The target is Stage 0 sporulation protein A from Eubacteriales.

Target sequence: MKNMIFDTSAEMTDIYDLLLRLGVTANYIGFFHTAFAVHLAIQEPERLLLVTKCLYPEVAGQYQTNWSCVERNIRMIAEIAWNRSRPFLEELARRPLMDRPKASEFLAILAAYLLPRQYGDT

Starting minibinder sequence: SMTALDAVIALAMENPEMGKLLLRQYIPGNEADDDDPAIIKYSPEEIAMMKRILEMNPEEIDAFAEEYFQ

Folding the sequences together gives this model.
């Protein structure tokens, strides 16, 4: 049995594009963990307050792994983005970043940047 | 469940330009981060498949993906 189980919506495409612009390659398993985590955080921002209890386990369930692996993989994506695209990452955060963001801080930066786009300027 | 490669091939059916952008990152990254456990290592066969897809038009991608997900 064969299904399209991958969401190709405009939102997901925006998240992938953002990661690519940050210099992240899709061969990192964390590319997809990060994109899905940001997607969930946009849907329900309270997930960012409960990363180890809710967000990371939810991502881990999707990719049949555990929440600590998800955190480690997202941390690596944040490190790549920091090393390759710090000025752009600071632009997304709308503030200077004194240190490399932690995995949860990185997710919050991306989700907050994309959330106003869903708010609408009508 | 779906692998990362499966997800990119599925994306390429709906958005060939984005799917190809992701695939173009696999090939150099597969060599650059060998000591990082967060990097997926792909077989030579998978790399060859990615390179083939990069040369396909949208209709060819659709046919390839239908066979792939069979």
């Amino acid at each position: 049995m064969k299904n399209m189980i991958f969401d190709t919506s405009a939102e997901m495409t925006d998240i992938y594009d953002l990661l690519l612009r940050l210099g992240v390659t899709a061969n990192y398993i964390g590319f997809f963990h990060t994109a899905f985590a940001v997607h969930l955080a946009i849907q329900e921002p309270e997930r960012l307050l409960l990363v180890t209890k809710c967000l990371y386990p939810e991502v881990a369930g999707q990719y049949q792994t555990n929440w600590s692996c998800v955190e480690r993989n997202i941390r690596m994506i944040a490190e790549i983005a920091w090393n390759r695209s710090r000025p752009f990452l600071e632009e997304l955060a709308r503030r200077p970043l004194m240190d490399r963001p932690k995995a949860s801080e990185f997710l919050a930066i991306l989700a907050a940047y994309l959330l106003p786009r869903q708010y609408g300027d009508t | 469940s779906m692998t990362a490669l499966d997800a990119v091939i599925a994306l390429a059916m709906e958005n060939p330009e984005m799917g190809k952008l992701l695939l173009r990152q696999y090939i150099p990254g597969n060599e650059a981060d060998d000591d990082d456990p967060a990097i997926i290592k792909y077989s030579p066969e998978e790399i060859a498949m990615m390179k083939r897809i990069l040369e396909m038009n949208p209709e060819e991608i659709d046919a390839f993906a239908e066979e792939y997900f069979q």

Every structure and binding outcome described here comes from computational prediction, not from measurement.

The first step puts M18N and I40S into the starting binder, and predicted binding is weaker. Binder I40, in a loop, lies against target Y28 and I29 and shares a backbone hydrogen bond with N27, while binder M18, in helix 2, only grazes the target. The variant has no reliable placement. Losing the isoleucine's hydrophobic packing is a plausible cause, though neither mutation is tested alone, and both are dropped.

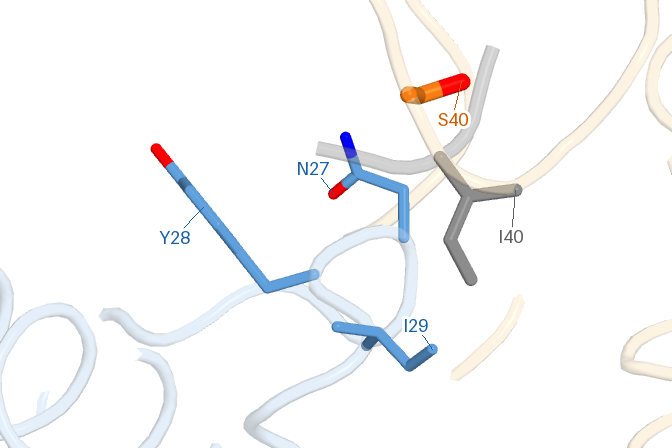
Binder I40S beside target N27, Y28 and I29, with the old side chain gray, the new one orange and target residues blue. Only one of the repeated predictions is pictured each time, with dashes for its possible hydrogen bonds; the description keeps to bonds found in a majority of the models.

With A38D and I40F, the design is predicted to bind worse. Binder loop residue A38 originally touches target M76 and pairs its backbone with that of I29. No dependable complex emerges after the change. A charge beside methionine or a ring too bulky for the isoleucine's place could each be responsible.

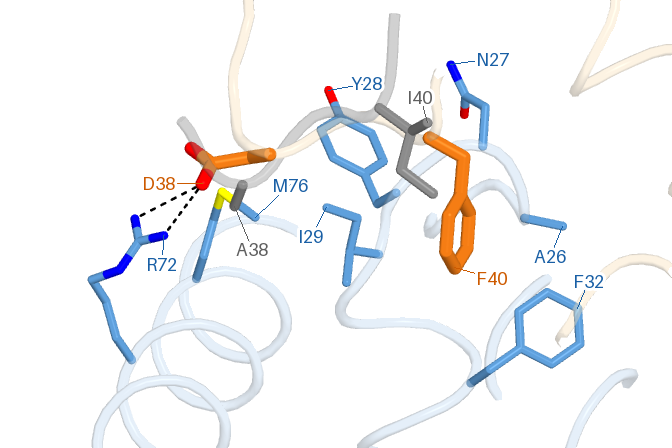
Binder I40F and A38D near target N27, Y28, I29, R72 and M76.

Pairing L22F with A38N leaves predicted binding about the same. In binder helix 2, F22 keeps the leucine's contacts with target L20, A26 and F31 and adds Y16 and F32. Binder N38 preserves the alanine's contacts, but binder S1 loses its hydrogen bond to target Q64. The wider packing brings no net gain, and the starting design remains the running best.

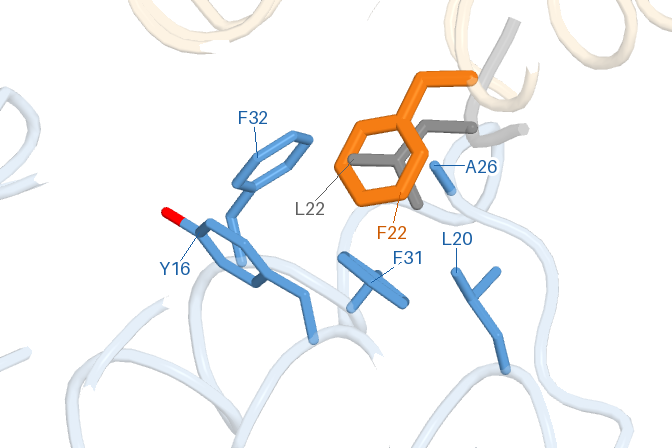
Binder L22F among target Y16, L20, A26, F31 and F32.

Next come S1E and F69W, which weaken predicted binding. S1, at the binder's N terminus, hydrogen-bonds to target Q64, whereas F69, in binder helix 4, has no lasting target contact. The variant's position is uncertain, so any disruption of the serine's bond cannot be separated from the effect of the larger ring.

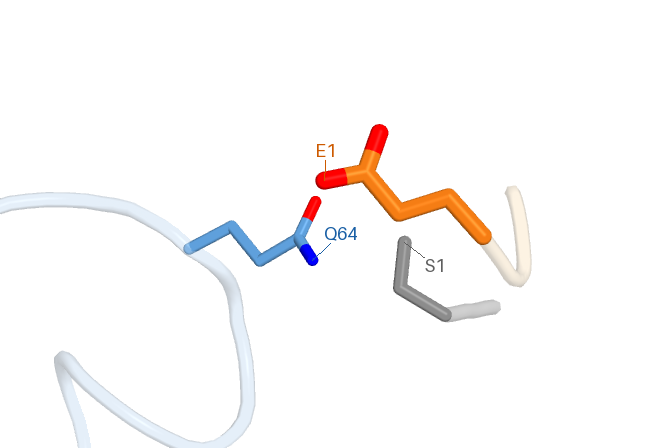
Binder S1E next to target Q64.

M13R, in binder helix 1, makes no appreciable difference to predicted binding. Neither side chain engages the target consistently, which may be why a charge is tolerated here. Binder I40 picks up a contact with target F32, but the mutation is not kept.

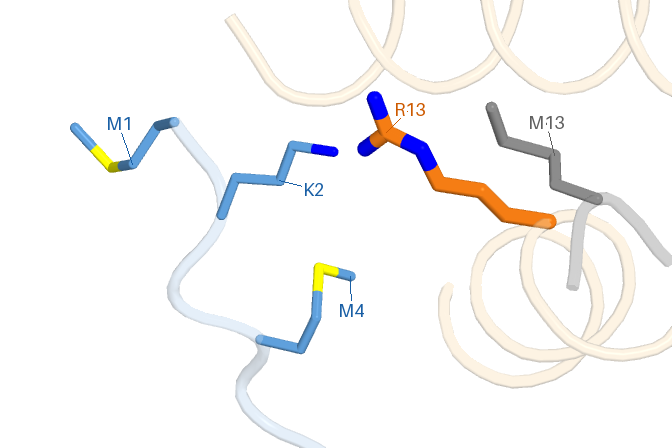
Binder M13R with target M1, K2 and M4.

A variant carrying Q25E, E66A and F69Y is predicted to bind worse. Of the original binder residues, only Q25 in helix 2 has a firm contact, with target T25. In helix 4, E66 merely brushes target K2. Without a trustworthy arrangement for the variant, the loss cannot be assigned to one mutation.

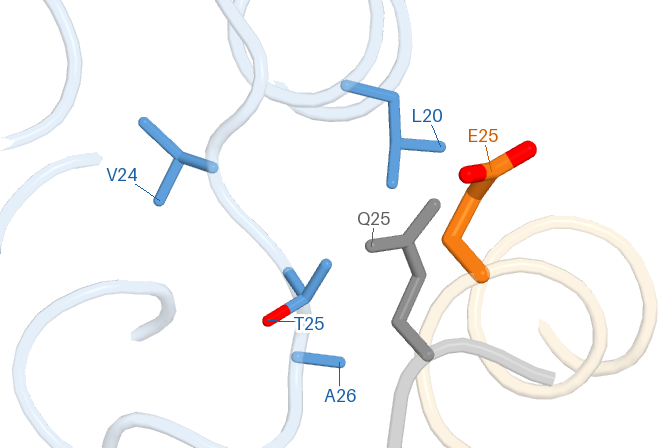
Binder Q25E near target L20, V24, T25 and A26.

Q25F alone also gives weaker predicted binding. The flexible, polar side chain resting on target T25 becomes a rigid ring, and the binder no longer settles into a clear position. Together with the previous step, this suggests that the site suits a neutral amide, although the evidence against glutamate is indirect.

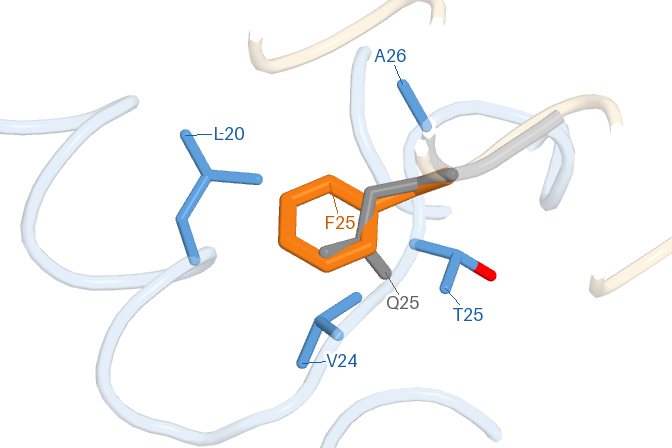
Binder Q25F alongside target L20, V24, T25 and A26.

When F69E is made by itself, the design is predicted to bind worse. Binder F69 has no persistent target contact to lose, so the contacts do not explain why the complex becomes uncertain. The ring may instead support the binder's own fold.

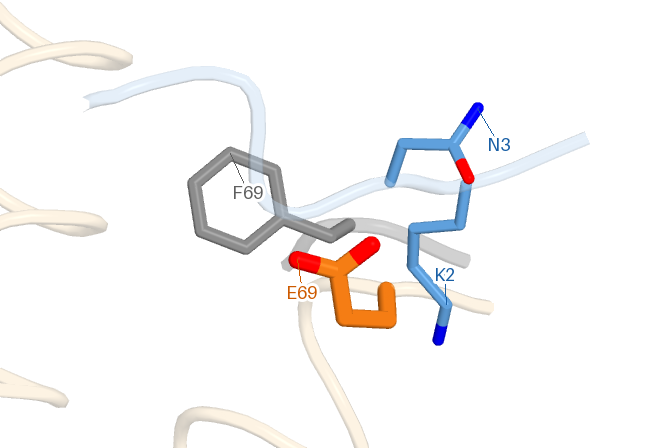
Binder F69E with target K2 and N3.

After L22R, predicted binding is weaker. Binder L22 sits on a nonpolar patch formed by target L20, A26 and F31, and the arginine variant finds no convincing fit. Burying a charge there is probably costly, which agrees with the earlier tolerance of phenylalanine.

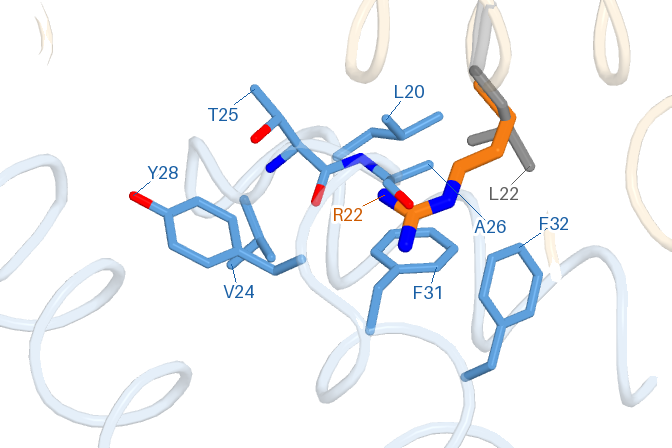
Binder L22R amid target L20, A26, Y28, F31 and F32.

The combination of E14S, N30T and F69D is predicted to bind worse, leaving the starting design as the running best. Binder E14, in helix 1, leans on target T8, while binder F69 and loop residue N30 lack regular contacts. The variant cannot be placed reliably. F69D resembles F69E and might be enough to cause this, but it is not isolated.

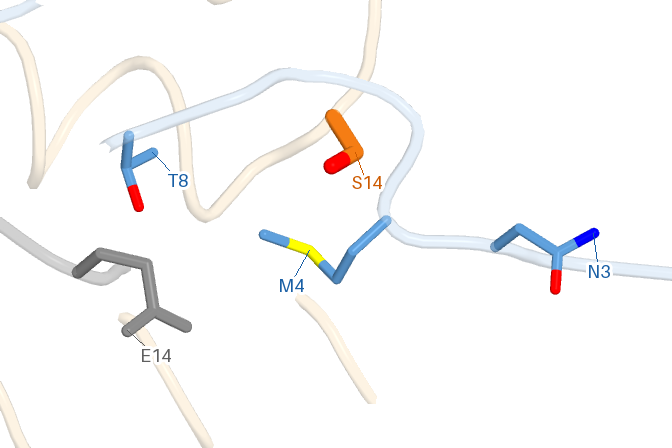
Binder E14S near target N3, M4 and T8.

The next step joins L11I with L22M, and predicted binding is stronger. In binder helix 1, I11 keeps the contact with target Y16 and gives up T8. Binder M22 retains target L20, A26 and F31 and also reaches F32, although binder M2 and V8 lose their respective contacts with target I5 and F32. Flexible methionine may follow the nonpolar surface more closely, but either mutation could supply the gain. Both enter the running best.

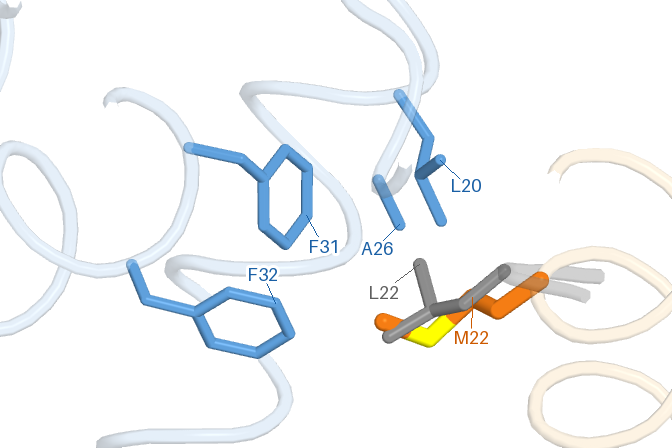
Binder L22M among target L20, A26, F31 and F32.

On this background, M18W is predicted to bind far worse. Binder M18 now rests against target T13, Y16 and D17, and with tryptophan no well-defined complex is found. The large, rigid indole probably cannot fit against this target helix. Methionine stays.

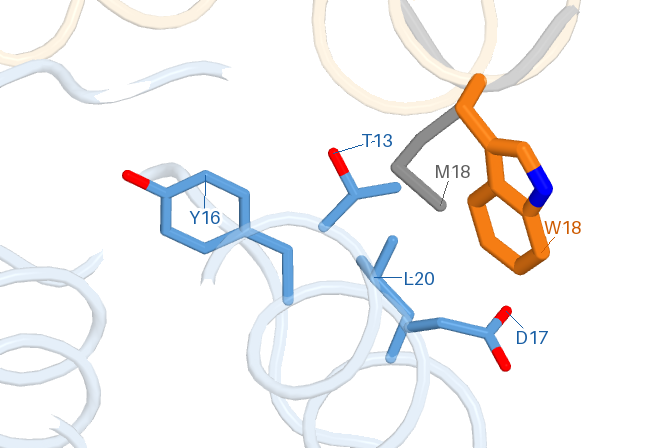
Binder M18W beside target T13, Y16, D17 and L20.

Y26I, in binder helix 2, strengthens predicted binding and is carried forward. Isoleucine still covers target A26 and N27. The tyrosine's hydrogen bond to the target A26 backbone is gone, but the new residue's backbone bonds to target N27. Binder Y42 now bonds to that A26 backbone, while binder Q25 ceases to. Binder M18 gains target L20 and binder I40 gains target F32, as binder M22 loses target A26 and F32. The smaller side chain seems to let its neighbors rearrange favorably.

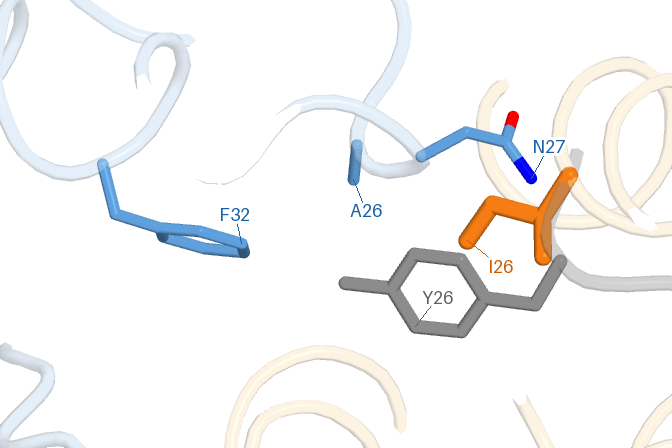
Binder Y26I with target A26, N27 and F32.

With I26L at the same position, the design is predicted to bind worse. Leucine also touches target A26 and N27, but the binder shifts and the backbone bond to N27 disappears. Binder M22 and Q25 regain target A26, while binder Y42 loses its bond there and binder M18 leaves target L20. Since the two side chains are isomers, the difference likely lies in their branching. Isoleucine is retained.

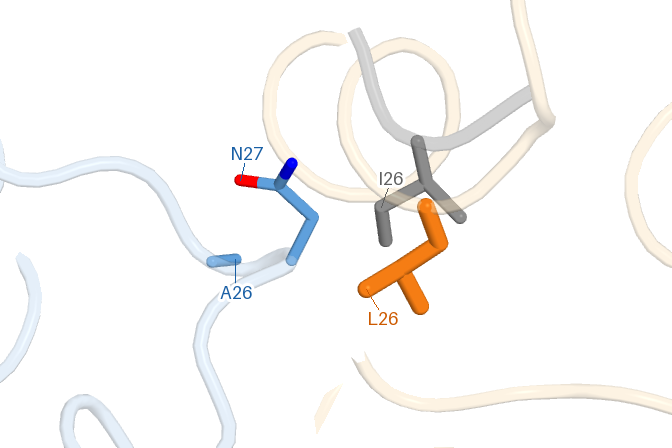
Binder I26L next to target A26 and N27.

I11A makes predicted binding far stronger and gives a new running best. Alanine still meets target Y16, and the binder repositions: its S1 touches target Q62 and hydrogen-bonds to Q64, and its V8 returns to target F32. Binder M2 leaves target F6, binder M22 leaves target L20, and binder I26 loses its backbone bond to target N27, so that bond appears dispensable. A small side chain plausibly lets helix 1 seat better than leucine or isoleucine allows.

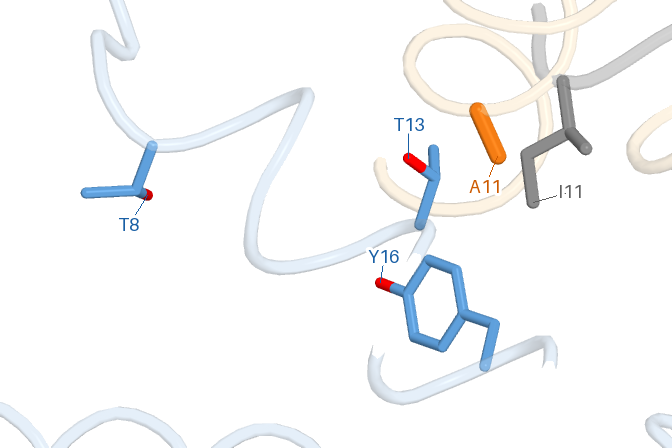
Binder I11A near target T8, T13 and Y16.

Adding A10L, M18L and D35P yields a design predicted to bind better, and all three are kept. Binder L10, in helix 1, only skims target I5 and S9, where alanine had no regular contact. Binder L18 holds target T13 and D17 but drops Y16 and L20, and binder loop position 35 still has no lasting contact. These contacts do not explain the gain. Proline might stiffen the loop, but no mutation can be credited individually.

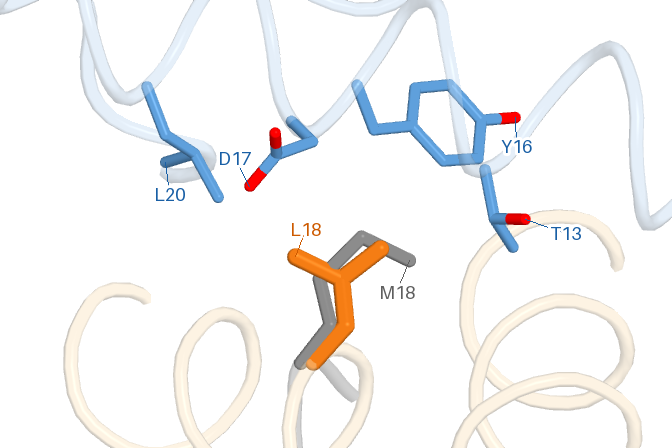
Binder M18L beside target T13, Y16, D17 and L20.

This design is the best overall, carrying A10L, L11A, M18L, L22M, Y26I and D35P. It is predicted to bind far better than the start, and its interface is modelled with confidence.

Final sequence: SMTALDAVILAAMENPELGKLMLRQIIPGNEADDPDPAIIKYSPEEIAMMKRILEMNPEEIDAFAEEYFQ

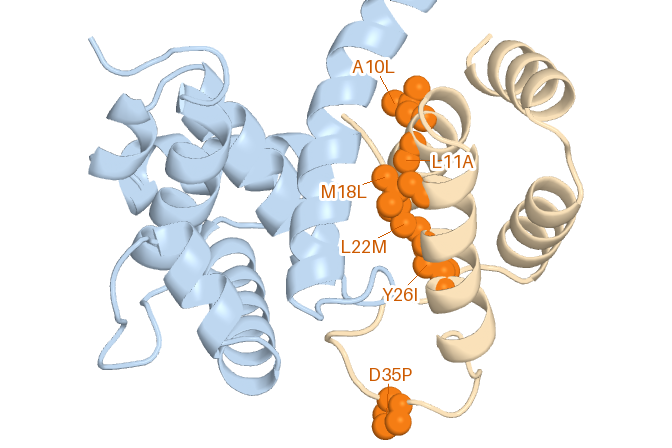
The whole final complex, with the target pale blue, the binder pale orange and side chains that differ from the start as orange spheres.

Against this target, the predictions favor compact nonpolar side chains on two helices, beside a loop that pairs with the target's backbone. In helix 1, binder A4, A7 and V8 cover target F32, and position 11 does best as alanine against target Y16. Binder M13 meets target F6, and binder E14 lies along target S9, A10 and T13. In helix 2, the favored choices are leucine or methionine at 18, a hydrophobic residue such as methionine at 22 facing target F31 and F32, glutamine at 25 beside target T25, and isoleucine at 26 on target A26. Binder loop residues A38 and I40 make backbone hydrogen bonds to target I29 and N27, with binder I39 and I40 supplying nonpolar cover for target Y28. Binder S1 and M2 add hydrogen bonds to target Q64 and Q62.

The predictions disfavor tryptophan at binder position 18, arginine at 22, phenylalanine at 25, leucine in place of isoleucine at 26, and an acidic residue at 69, even though it makes no lasting target contact. Replacing binder I40 also looks risky, though that evidence comes only from combined mutations.